The target is the 2'-5' RNA ligase from Thermanaerothrix.

Target sequence: MSFAVELYFGPPAEMLVLQVWGWLAEARVSSSMRESGYRPHLSLGISDRLHLGEVVAALEQFARQYAPFPLTFSSLGVFPTPEATVYLGVTVTHFLLNFHAQFQTVFEPCTEGLWEHYRVGAWVPHCTLAFGLPSNRVPEAIAIAQRVTLPIQTQGIALGITEVSPAHSKSLRLFPLGGGAVLNPAL

Starting nanobody, numbered sequentially along the chain: QVQLVESGGGLVQAGGSLRLSCAASGSTSSIGSMGWYRQAPGKQRDFLAVISSDGSTNYADSVKGRFTISRDNAKNTAYLQMNSLKVEDTAVYYCAAWKIHAIGVDYWGQGTQVTVSS

Backbone model:
């Protein structure tokens, strides 16, 4: 099991991403995200192990420091691994990079085995549309994803801690930005 | 962290066969896929084959029908069976591993030399 902290965004954009996941699955191009149990998100950090009590306290305090803030999805991208990932690219603002860097100052001390692609300086902010794609299916995935008009303007609204395995995800905690009660999702 | 160690490289005649092994050790529970690349001197590192934890495979067109990737999840080991070897298959062969939701290769082996003589 690995552990991720995810940034969630507002319902109109969330519903559009869910719709793209549905189109990809219905076209039999990829069901990876629709079957994952994920909610549409950006991953801020992933680690092999997590000190859960410490991170819950740290993220509750961290989330209180930030109001919901603008996010823009402005591109389609590919991580061109042999089992490729197709994603919505996020407009990279100074605010977003600083938010991520400040997040890492509180997250990294609570972790063991922080994933290198999520470190400051290595982070490519993205919302996954499909993963595990054979390279020859990438053009079709892009063609389907292009049905969405870009840019999409939304807001980051909450953080979540997710337990992640190869086949499944499970939400553990939710922290609304601007401060609210720490929420334990029904299990 | 994960360490990858390749074995099974060496010298072989054209038309011959070799089997490469890649053993993963360390924090292996985060590994999703394992795969093989190769690099000839002065060339880019080329993808060959990948196998997921559920056994699904994908191959580069250049090796389909000649190379077979397999995996033993209990041993955290991937294998590359290479048949009908050609001189152009001469390269350093690298094992690769990806974490789940990979952005790129997360771990590389140090490589094993394969030399195919005419």
């Amino acid at each position: 099991m690995s552990f991720a902290v995810e940034l969630y965004f507002g319902p109109p954009a969330e519903m559009l991403v869910l719709q793209v996941w549905g189109w990809l699955a219905e076209a039999r191009v990829s069901s990876s995200m629709r079957e994952s149990g994920y909610r549409p998100h950006l991953s801020l950090g992933i680690s092999d192990r997590l000190h859960l009590g410490e991170v819950v306290a740290a993220l509750e305090q961290f989330a209180r420091q930030y109001a919901p803030f603008p996010l823009t999805f402005s591109s389609l991208g590919v991580f061109p691994t042999p089992e490729a990932t197709v994603y919505l690219g996020v407009t990279v603002t100074h605010f977003l990079l600083n938010f991520h860097a400040q997040f890492q100052t509180v997250f990294e001390p609570c972790t063991e085995g922080l994933w290198e692609h999520y470190r400051v300086g290595a982070w490519v902010p993205h919302c996954t549309l499909a993963f595990g794609l054979p390279s020859n299916r990438v053009p079709e995935a892009i063609a389907i994803a292009q049905r969405v008009t870009l840019p999409i303007q939304t807001q980051g609204i909450a953080l979540g801690i997710t337990e992640v395995s190869p086949a499944h995800s499970k939400s553990l905690r939710l922290f609304p930005l601007g401060g609210g009660a720490v929420l334990n999702p029904a299990l | 962290q994960v360490q990858l160690v390749e074995s099974g490289g060496g010298l072989v005649q054209a038309g011959g066969s070799l089997r490469l092994s890649c053993a993963a050790s360390g924090s292996t529970s985060s590994i999703g896929s394992m795969g093989w690349y190769r690099q000839a001197p002065g060339k880019q590192r080329d993808f060959l084959a990948v196998i997921s934890s559920d056994g699904s495979t994908n191959y580069a067109d250049s090796v389909k029908g000649r190379f077979t990737i397999s995996r033993d999840n209990a041993k955290n080991t991937a294998y590359l069976q290479m048949n009908s070897l050609k001189v152009e298959d001469t390269a350093v062969y690298y094992c690769a591993a990806w974490k789940i939701h990979a952005i790129g290769v997360d771990y590389w082996g140090q490589g094993t030399q394969v030399t195919v003589s005419s």

Every structure and outcome here comes from computational prediction and assessment of the interface, and none is measured.

What does I100M, in the binder's CDR3, do? The variant is predicted to bind more tightly than the starting design and becomes the incumbent, the design on which the next trial builds. Met100 lies against the same target residues as Ile100: Trp115, Val164, Ser165 and Pro166. The contacts alone do not explain the gain, but a flexible, unbranched side chain may fit this largely nonpolar patch more comfortably.

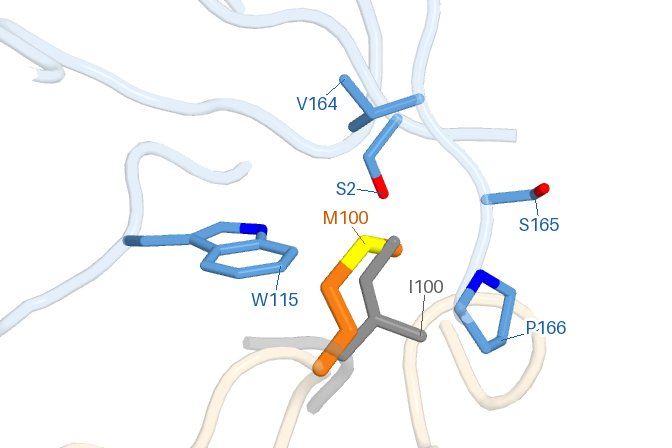
I100M is shown near Trp115, Val164, Ser165 and Pro166, with the old side chain gray, the new one orange and these target residues blue. Here and below, any dashes link polar atoms that lie close in one sampled model; the text counts only contacts that most of the models share.

What happens when S53W in CDR2 is paired with I103Q in CDR3? Predicted binding tightens, and S53W/I103Q is carried forward. Where Ser53 only grazes the target's Pro166, the broad ring of Trp53 rests on Pro166 and Ala167. Gln103 stays against the target's Phe79 and His117 and replaces a packing contact with Tyr118 by a hydrogen bond. The binder's Ser52 also gains a hydrogen bond to the target's Glu83. Both mutations make chemical sense, but this trial cannot divide the credit.

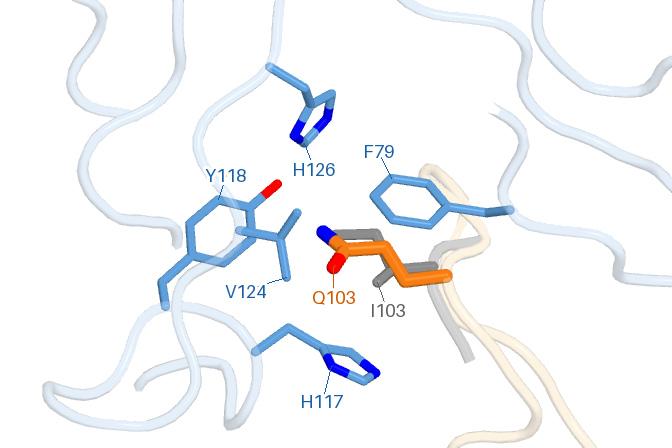
I103Q is shown among the target's Phe79, His117 and Tyr118.

How does V50D in CDR2 fare? It is predicted to bind more weakly than the incumbent and is dropped. Val50 touches the target's Pro82 and Glu83, whereas Asp50 keeps only Pro82. A carboxylate probably suits neither the nonpolar proline ring nor its acidic neighbour. Packing is also lost between the binder's Phe47, Trp53 and His101 and the target's Pro82, Ala167 and Tyr38, respectively.

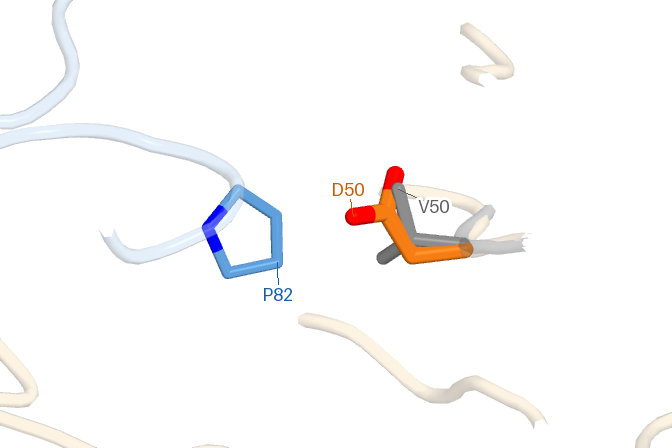
V50D appears beside the target's Pro82, with the old binder laid onto the new pose.

What comes of S33T/M100L/H101K, spanning CDR1 and CDR3? Weaker binding is predicted, so the incumbent stays. Thr33 preserves the hydrogen bond to the target's Glu83, and Lys101 adds hydrogen bonds to the target's Tyr38 and His41. Leu100, however, retains only Ser165 and Pro166 of the target patch that methionine covers. Losing Trp115 and Val164 may outweigh the new polar contacts, though none of the mutations is tested alone.

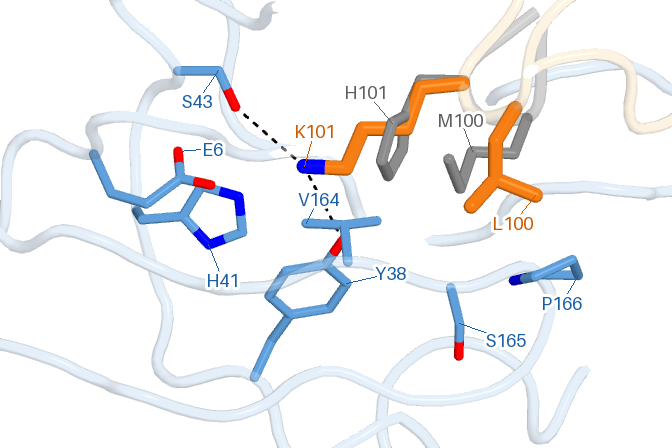
M100L and H101K are drawn with the target's Tyr38, His41, Val164, Ser165 and Pro166.

Does W98F in CDR3 make a difference? The variant is predicted to bind more tightly and takes over as incumbent. Phe98 sits against the target's Thr81 and Pro82, just as Trp98 does, so the contacts offer no clear reason. One inference is that a smaller aromatic ring is enough to cover this part of the loop and is easier to accommodate.

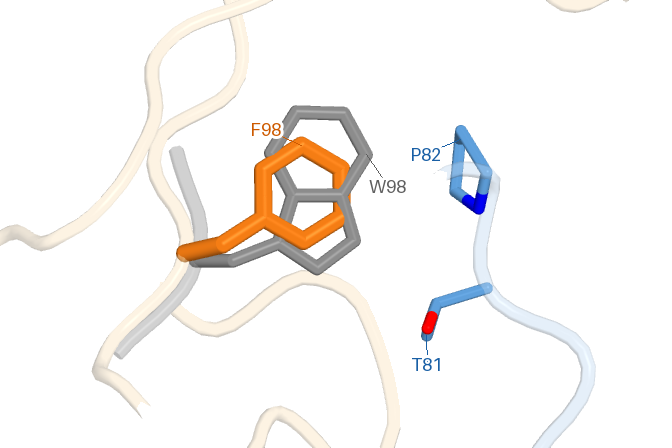
W98F is shown next to the target's Thr81 and Pro82.

What is the effect of S27W/S52N, in CDR1 and CDR2? The pair is predicted to bind much more weakly and is discarded. Locally, both mutations add contact: Trp27 leans on the target's Arg49, and Asn52 lies against and hydrogen-bonds to the target's Glu83, residues that the serines only brush in the incumbent. Yet the binder's Ser33 loses its own hydrogen bond to Glu83. Asparagine may disturb the arrangement around that carboxylate, although the tryptophan could also be responsible.

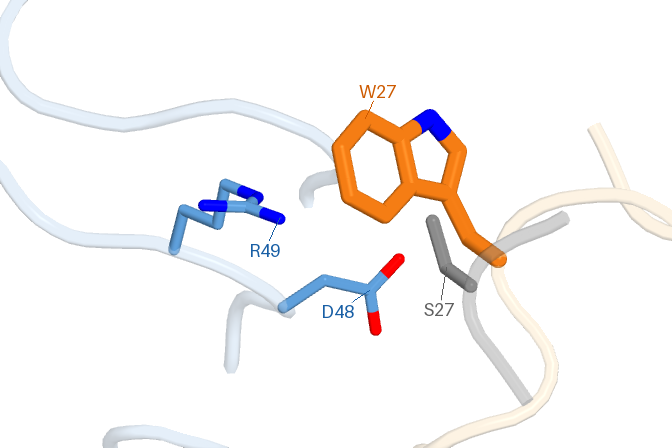
S27W appears with the target's Asp48 and Arg49.

What if Q103G removes a CDR3 side chain altogether? Predicted binding becomes far weaker, and Gln103 is retained. Gly103 makes a backbone hydrogen bond to the target's His117, but gives up glutamine's packing against Phe79 and His117 and its hydrogen bond to Tyr118. The binder's Val50 also comes away from the target's Pro82. This single mutation suggests that the aromatic cluster needs a side chain against it, and glycine may loosen the loop as well.

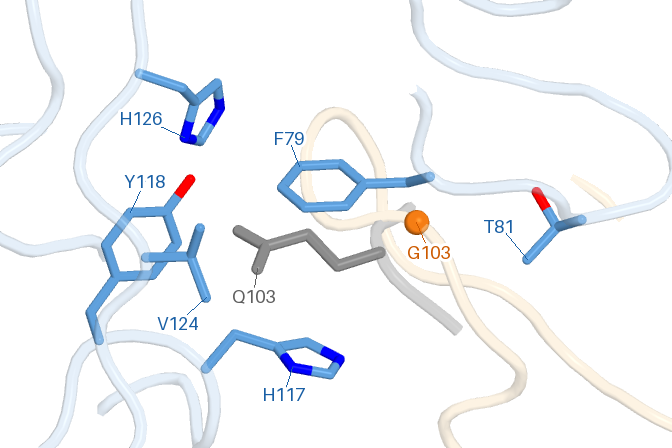
Q103G is drawn amid the target's Phe79, His117, Tyr118 and His126.

How does the design respond to V50K/W53V/Q103V, across CDR2 and CDR3? It is predicted to bind far more weakly, leaving the incumbent in place. The variant cannot be positioned reliably on the target, so its contacts are unknown. The mutations replace side chains that meet the target at Pro82 and Glu83, at Pro166 and Ala167, and around Phe79. Disturbing all these patches together may be too much, but no one mutation can be blamed.

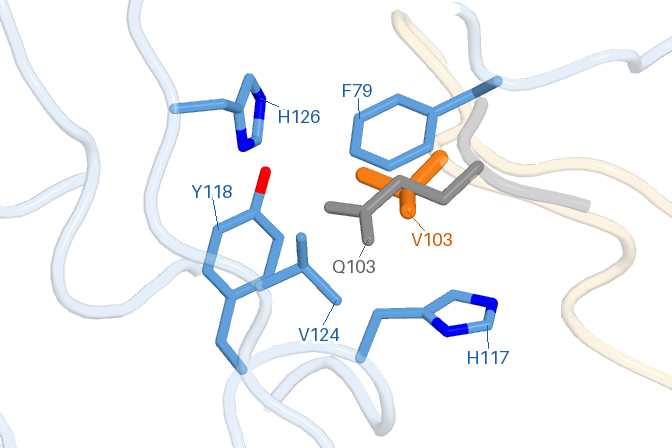
Q103V is shown with the target's Phe79, His117 and Tyr118.

What about W53F/M100I/Q103F, in the same two loops? Much weaker binding is predicted, and the set is rejected. Phe53 keeps the target's Pro166 but not Ala167, and Ile100 misses the target's Trp115 and Val164. Phe103 nestles among the target's Phe79, His117, Tyr118 and His126, without glutamine's hydrogen bond, while the binder's His101 gains one to the target's Tyr38. Returning to isoleucine plausibly contributes, given the first trial, but its share of the loss is unknown.

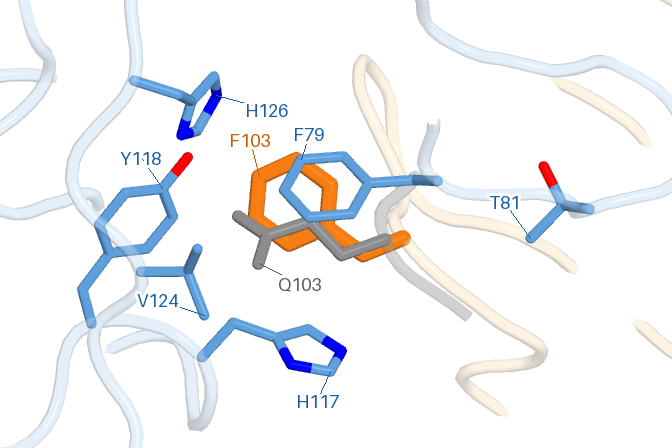
Q103F is drawn with the target's Phe79, His117, Tyr118 and His126.

Where does S30K/I31V/H101W, in CDR1 and CDR3, lead? This variant is predicted to bind much more weakly and is not kept. Lys30 meets the target's Asp48 in place of Trp115, and Val31 loses a faint contact with the target's Pro166. Trp101 extends beyond the target's Tyr38 and Phe131 to Ile46 and Val164, but the binder's Trp53 lifts off Pro166 and Ala167. A bulky residue at 101 may win local contact at the cost of shifting other parts of the binder.

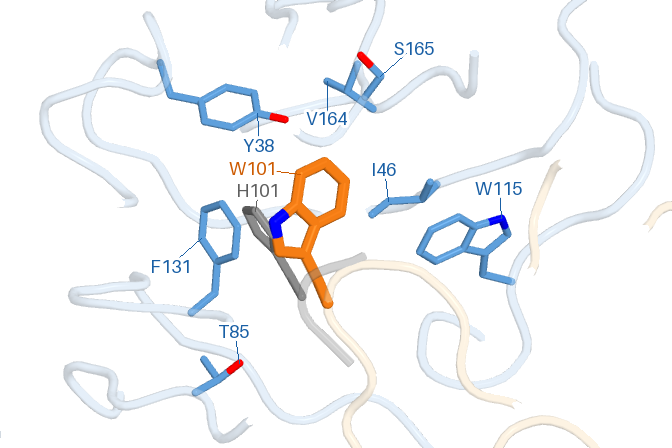
H101W appears among the target's Tyr38, Ile46, Phe131 and Val164.

What does S30I in CDR1 do on its own? It weakens predicted binding, so Ser30 stays. The serine rests against the target's Trp115, whereas Ile30 lies against the target's Asp48. Giving up the tryptophan contact and setting a larger, nonpolar group beside a carboxylate is probably a poor exchange.

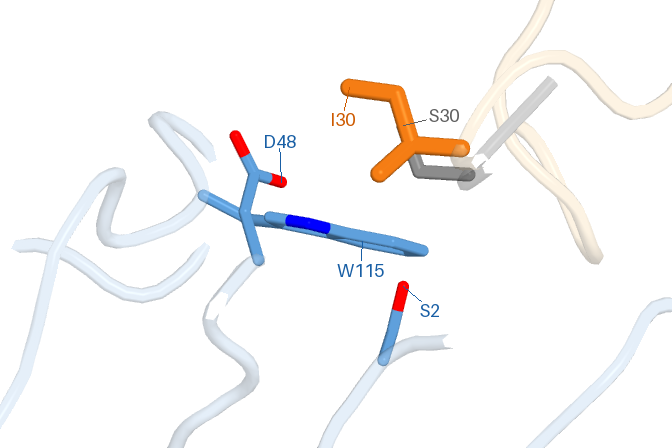
S30I is shown near the target's Ser2, Asp48 and Trp115.

How does S29Y/S52R/H101I, with a mutation in each CDR, compare with the incumbent? It is predicted to bind far more weakly and is set aside. Tyr29 trades serine's hydrogen bond to the backbone of the target's Met1 for contact with Asp48. Ile101 keeps the target's Tyr38 but loses Phe131. Salt bridges form from the binder's Arg52 and Lys99 to the target's Glu83 and Asp48, respectively. They do not rescue the design, perhaps because pairing charges also means stripping water from them.

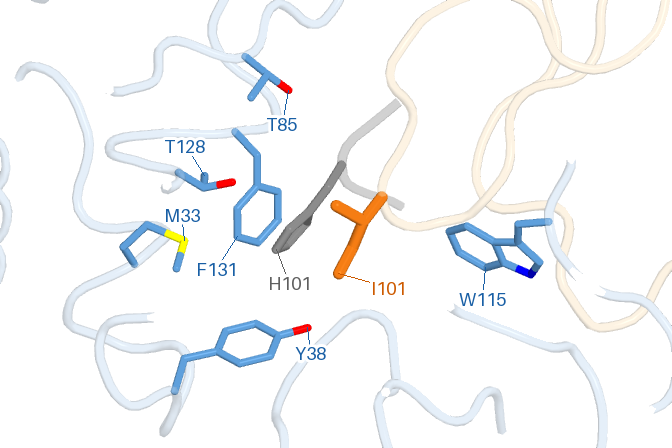
H101I is drawn with the target's Tyr38, Trp115 and Phe131.

What follows from G32N/H101Q/G104N, in CDR1 and CDR3? Tighter binding is predicted, and the variant becomes the incumbent. Gln101 hydrogen-bonds to the target's Tyr38 while staying against Phe131. Asn104 forms a hydrogen bond to the target's His117, which glycine hardly reaches, and Asn32 lightly brushes the target's Glu83 and Pro166. Neutral amides seem well matched to the polar groups of tyrosine and histidine, although the gain belongs to the set as a whole.

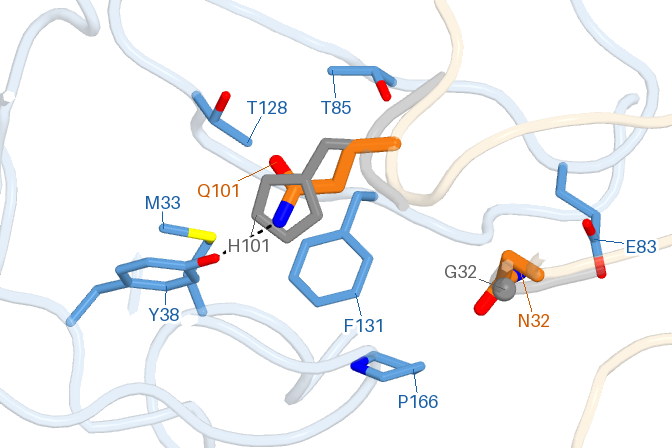
H101Q and G32N are shown with the target's Tyr38, Glu83, Phe131 and Pro166.

What happens with S52Y in CDR2? The design is predicted to bind much more weakly, and Ser52 remains. In the incumbent, this serine hydrogen-bonds to the target's Glu83. No dependable placement emerges for the tyrosine variant, so its contacts cannot be described. A reasonable guess is that the large ring does not fit where a short hydroxyl side chain reaches the carboxylate.

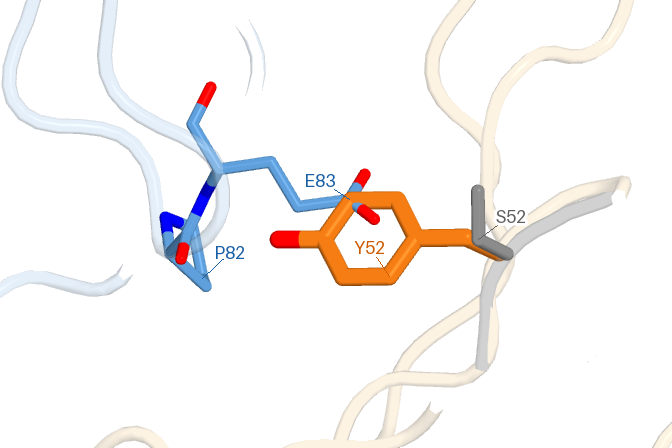
S52Y appears by the target's Pro82 and Glu83, with the variant laid onto the earlier design's pose.

And V50F, nearby in CDR2? Predicted binding is weaker, so the incumbent keeps Val50. Both side chains lie against the target's Pro82 and Glu83, and the contacts do not account for the difference. Taken with V50D, the result suggests that this position favors a residue that is both nonpolar and compact.

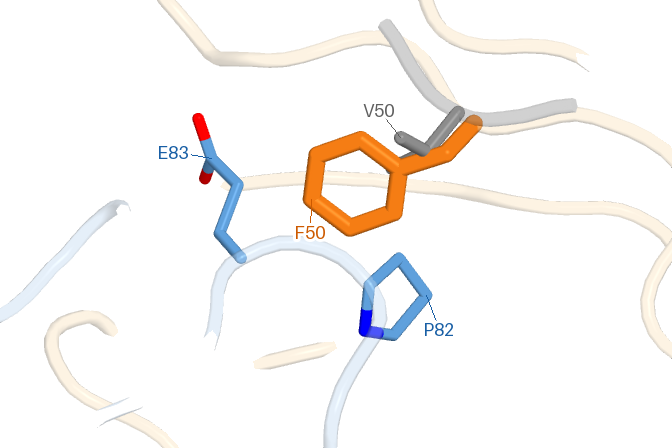
V50F is drawn beside the target's Pro82 and Glu83.

What does S33K/Q103R, adding positive charge to CDR1 and CDR3, do? The variant is predicted to bind far more weakly and is dropped. Its position on the target is too uncertain to assign contacts. In the incumbent, Ser33 hydrogen-bonds to the target's Glu83, and Gln103 rests on the target's Phe79 and His117. Lysine might look like a natural partner for glutamate, but a long, charged side chain may be hard to house at either position.

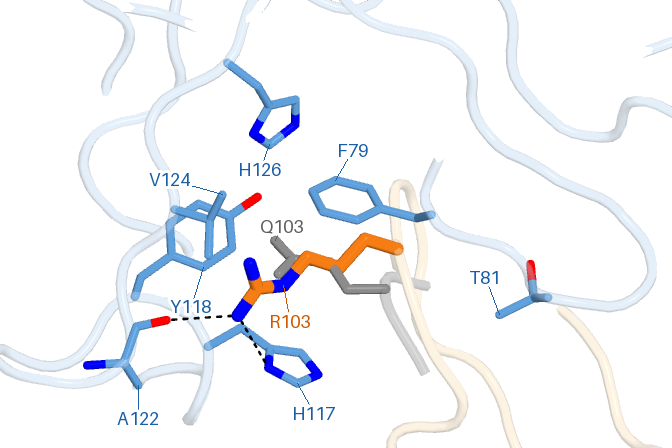
Q103R is shown among the target's Phe79, His117, Tyr118 and His126.

How does S30D/S52T, in CDR1 and CDR2, turn out? Much weaker binding is predicted, and the incumbent stands. Asp30 brings a negative charge close to the target's Asp48, which Ser30 merely skims. Thr52 makes only slight contact with the target's Glu83, losing serine's hydrogen bond despite also having a hydroxyl. Charge repulsion and the lost bond are both plausible causes, and this trial does not separate them.

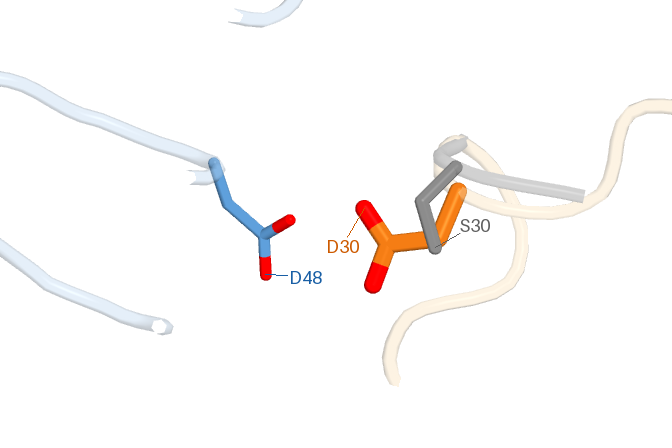
S30D appears next to the target's Asp48.

The best design overall carries G32N/S53W/W98F/I100M/H101Q/I103Q/G104N. It is predicted to bind much more tightly than the starting nanobody, and its interface is modelled with confidence.

Final sequence: QVQLVESGGGLVQAGGSLRLSCAASGSTSSINSMGWYRQAPGKQRDFLAVISWDGSTNYADSVKGRFTISRDNAKNTAYLQMNSLKVEDTAVYYCAAFKMQAQNVDYWGQGTQVTVSS

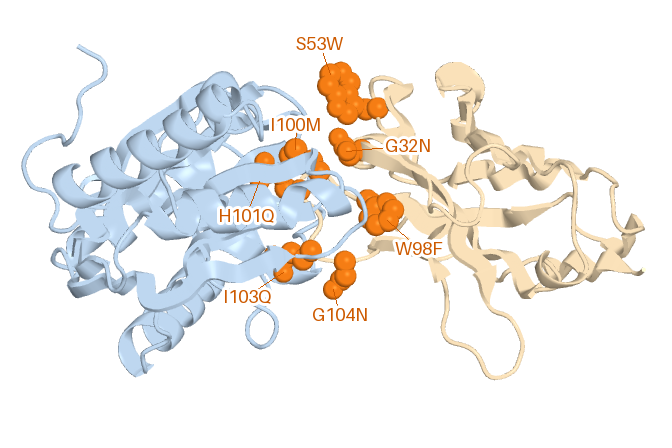
The whole final complex is shown with the target pale blue, the binder pale orange and the side chains that differ from the start as orange spheres.

Against this target, the predictions favor a binder whose CDR3 combines nonpolar packing with neutral amides. The preferences best supported by single mutations are for flexible Met100 across the target's Trp115 and Val164 to Pro166, Phe98 on the target's Thr81 and Pro82, and a side chain at 103, here glutamine, against the target's Phe79 and His117. Gln101 and Asn104 supply hydrogen bonds to the target's Tyr38 and His117, and in CDR2 the broad Trp53 covers the target's Pro166 and Ala167, though these gains are seen only in combinations.

Around the target's Pro82 and Glu83, the predictions favor keeping what the binder starts with: framework Phe47 and compact Val50 for packing, and small Ser33 and Ser52 for hydrogen bonds. They argue against enlarging those serines, placing charge or bulk at 50, reducing 103 to glycine, or replacing Ser30 near the target's Asp48. Extra local contacts, even salt bridges, are no assurance of tighter predicted binding when established contacts elsewhere are lost.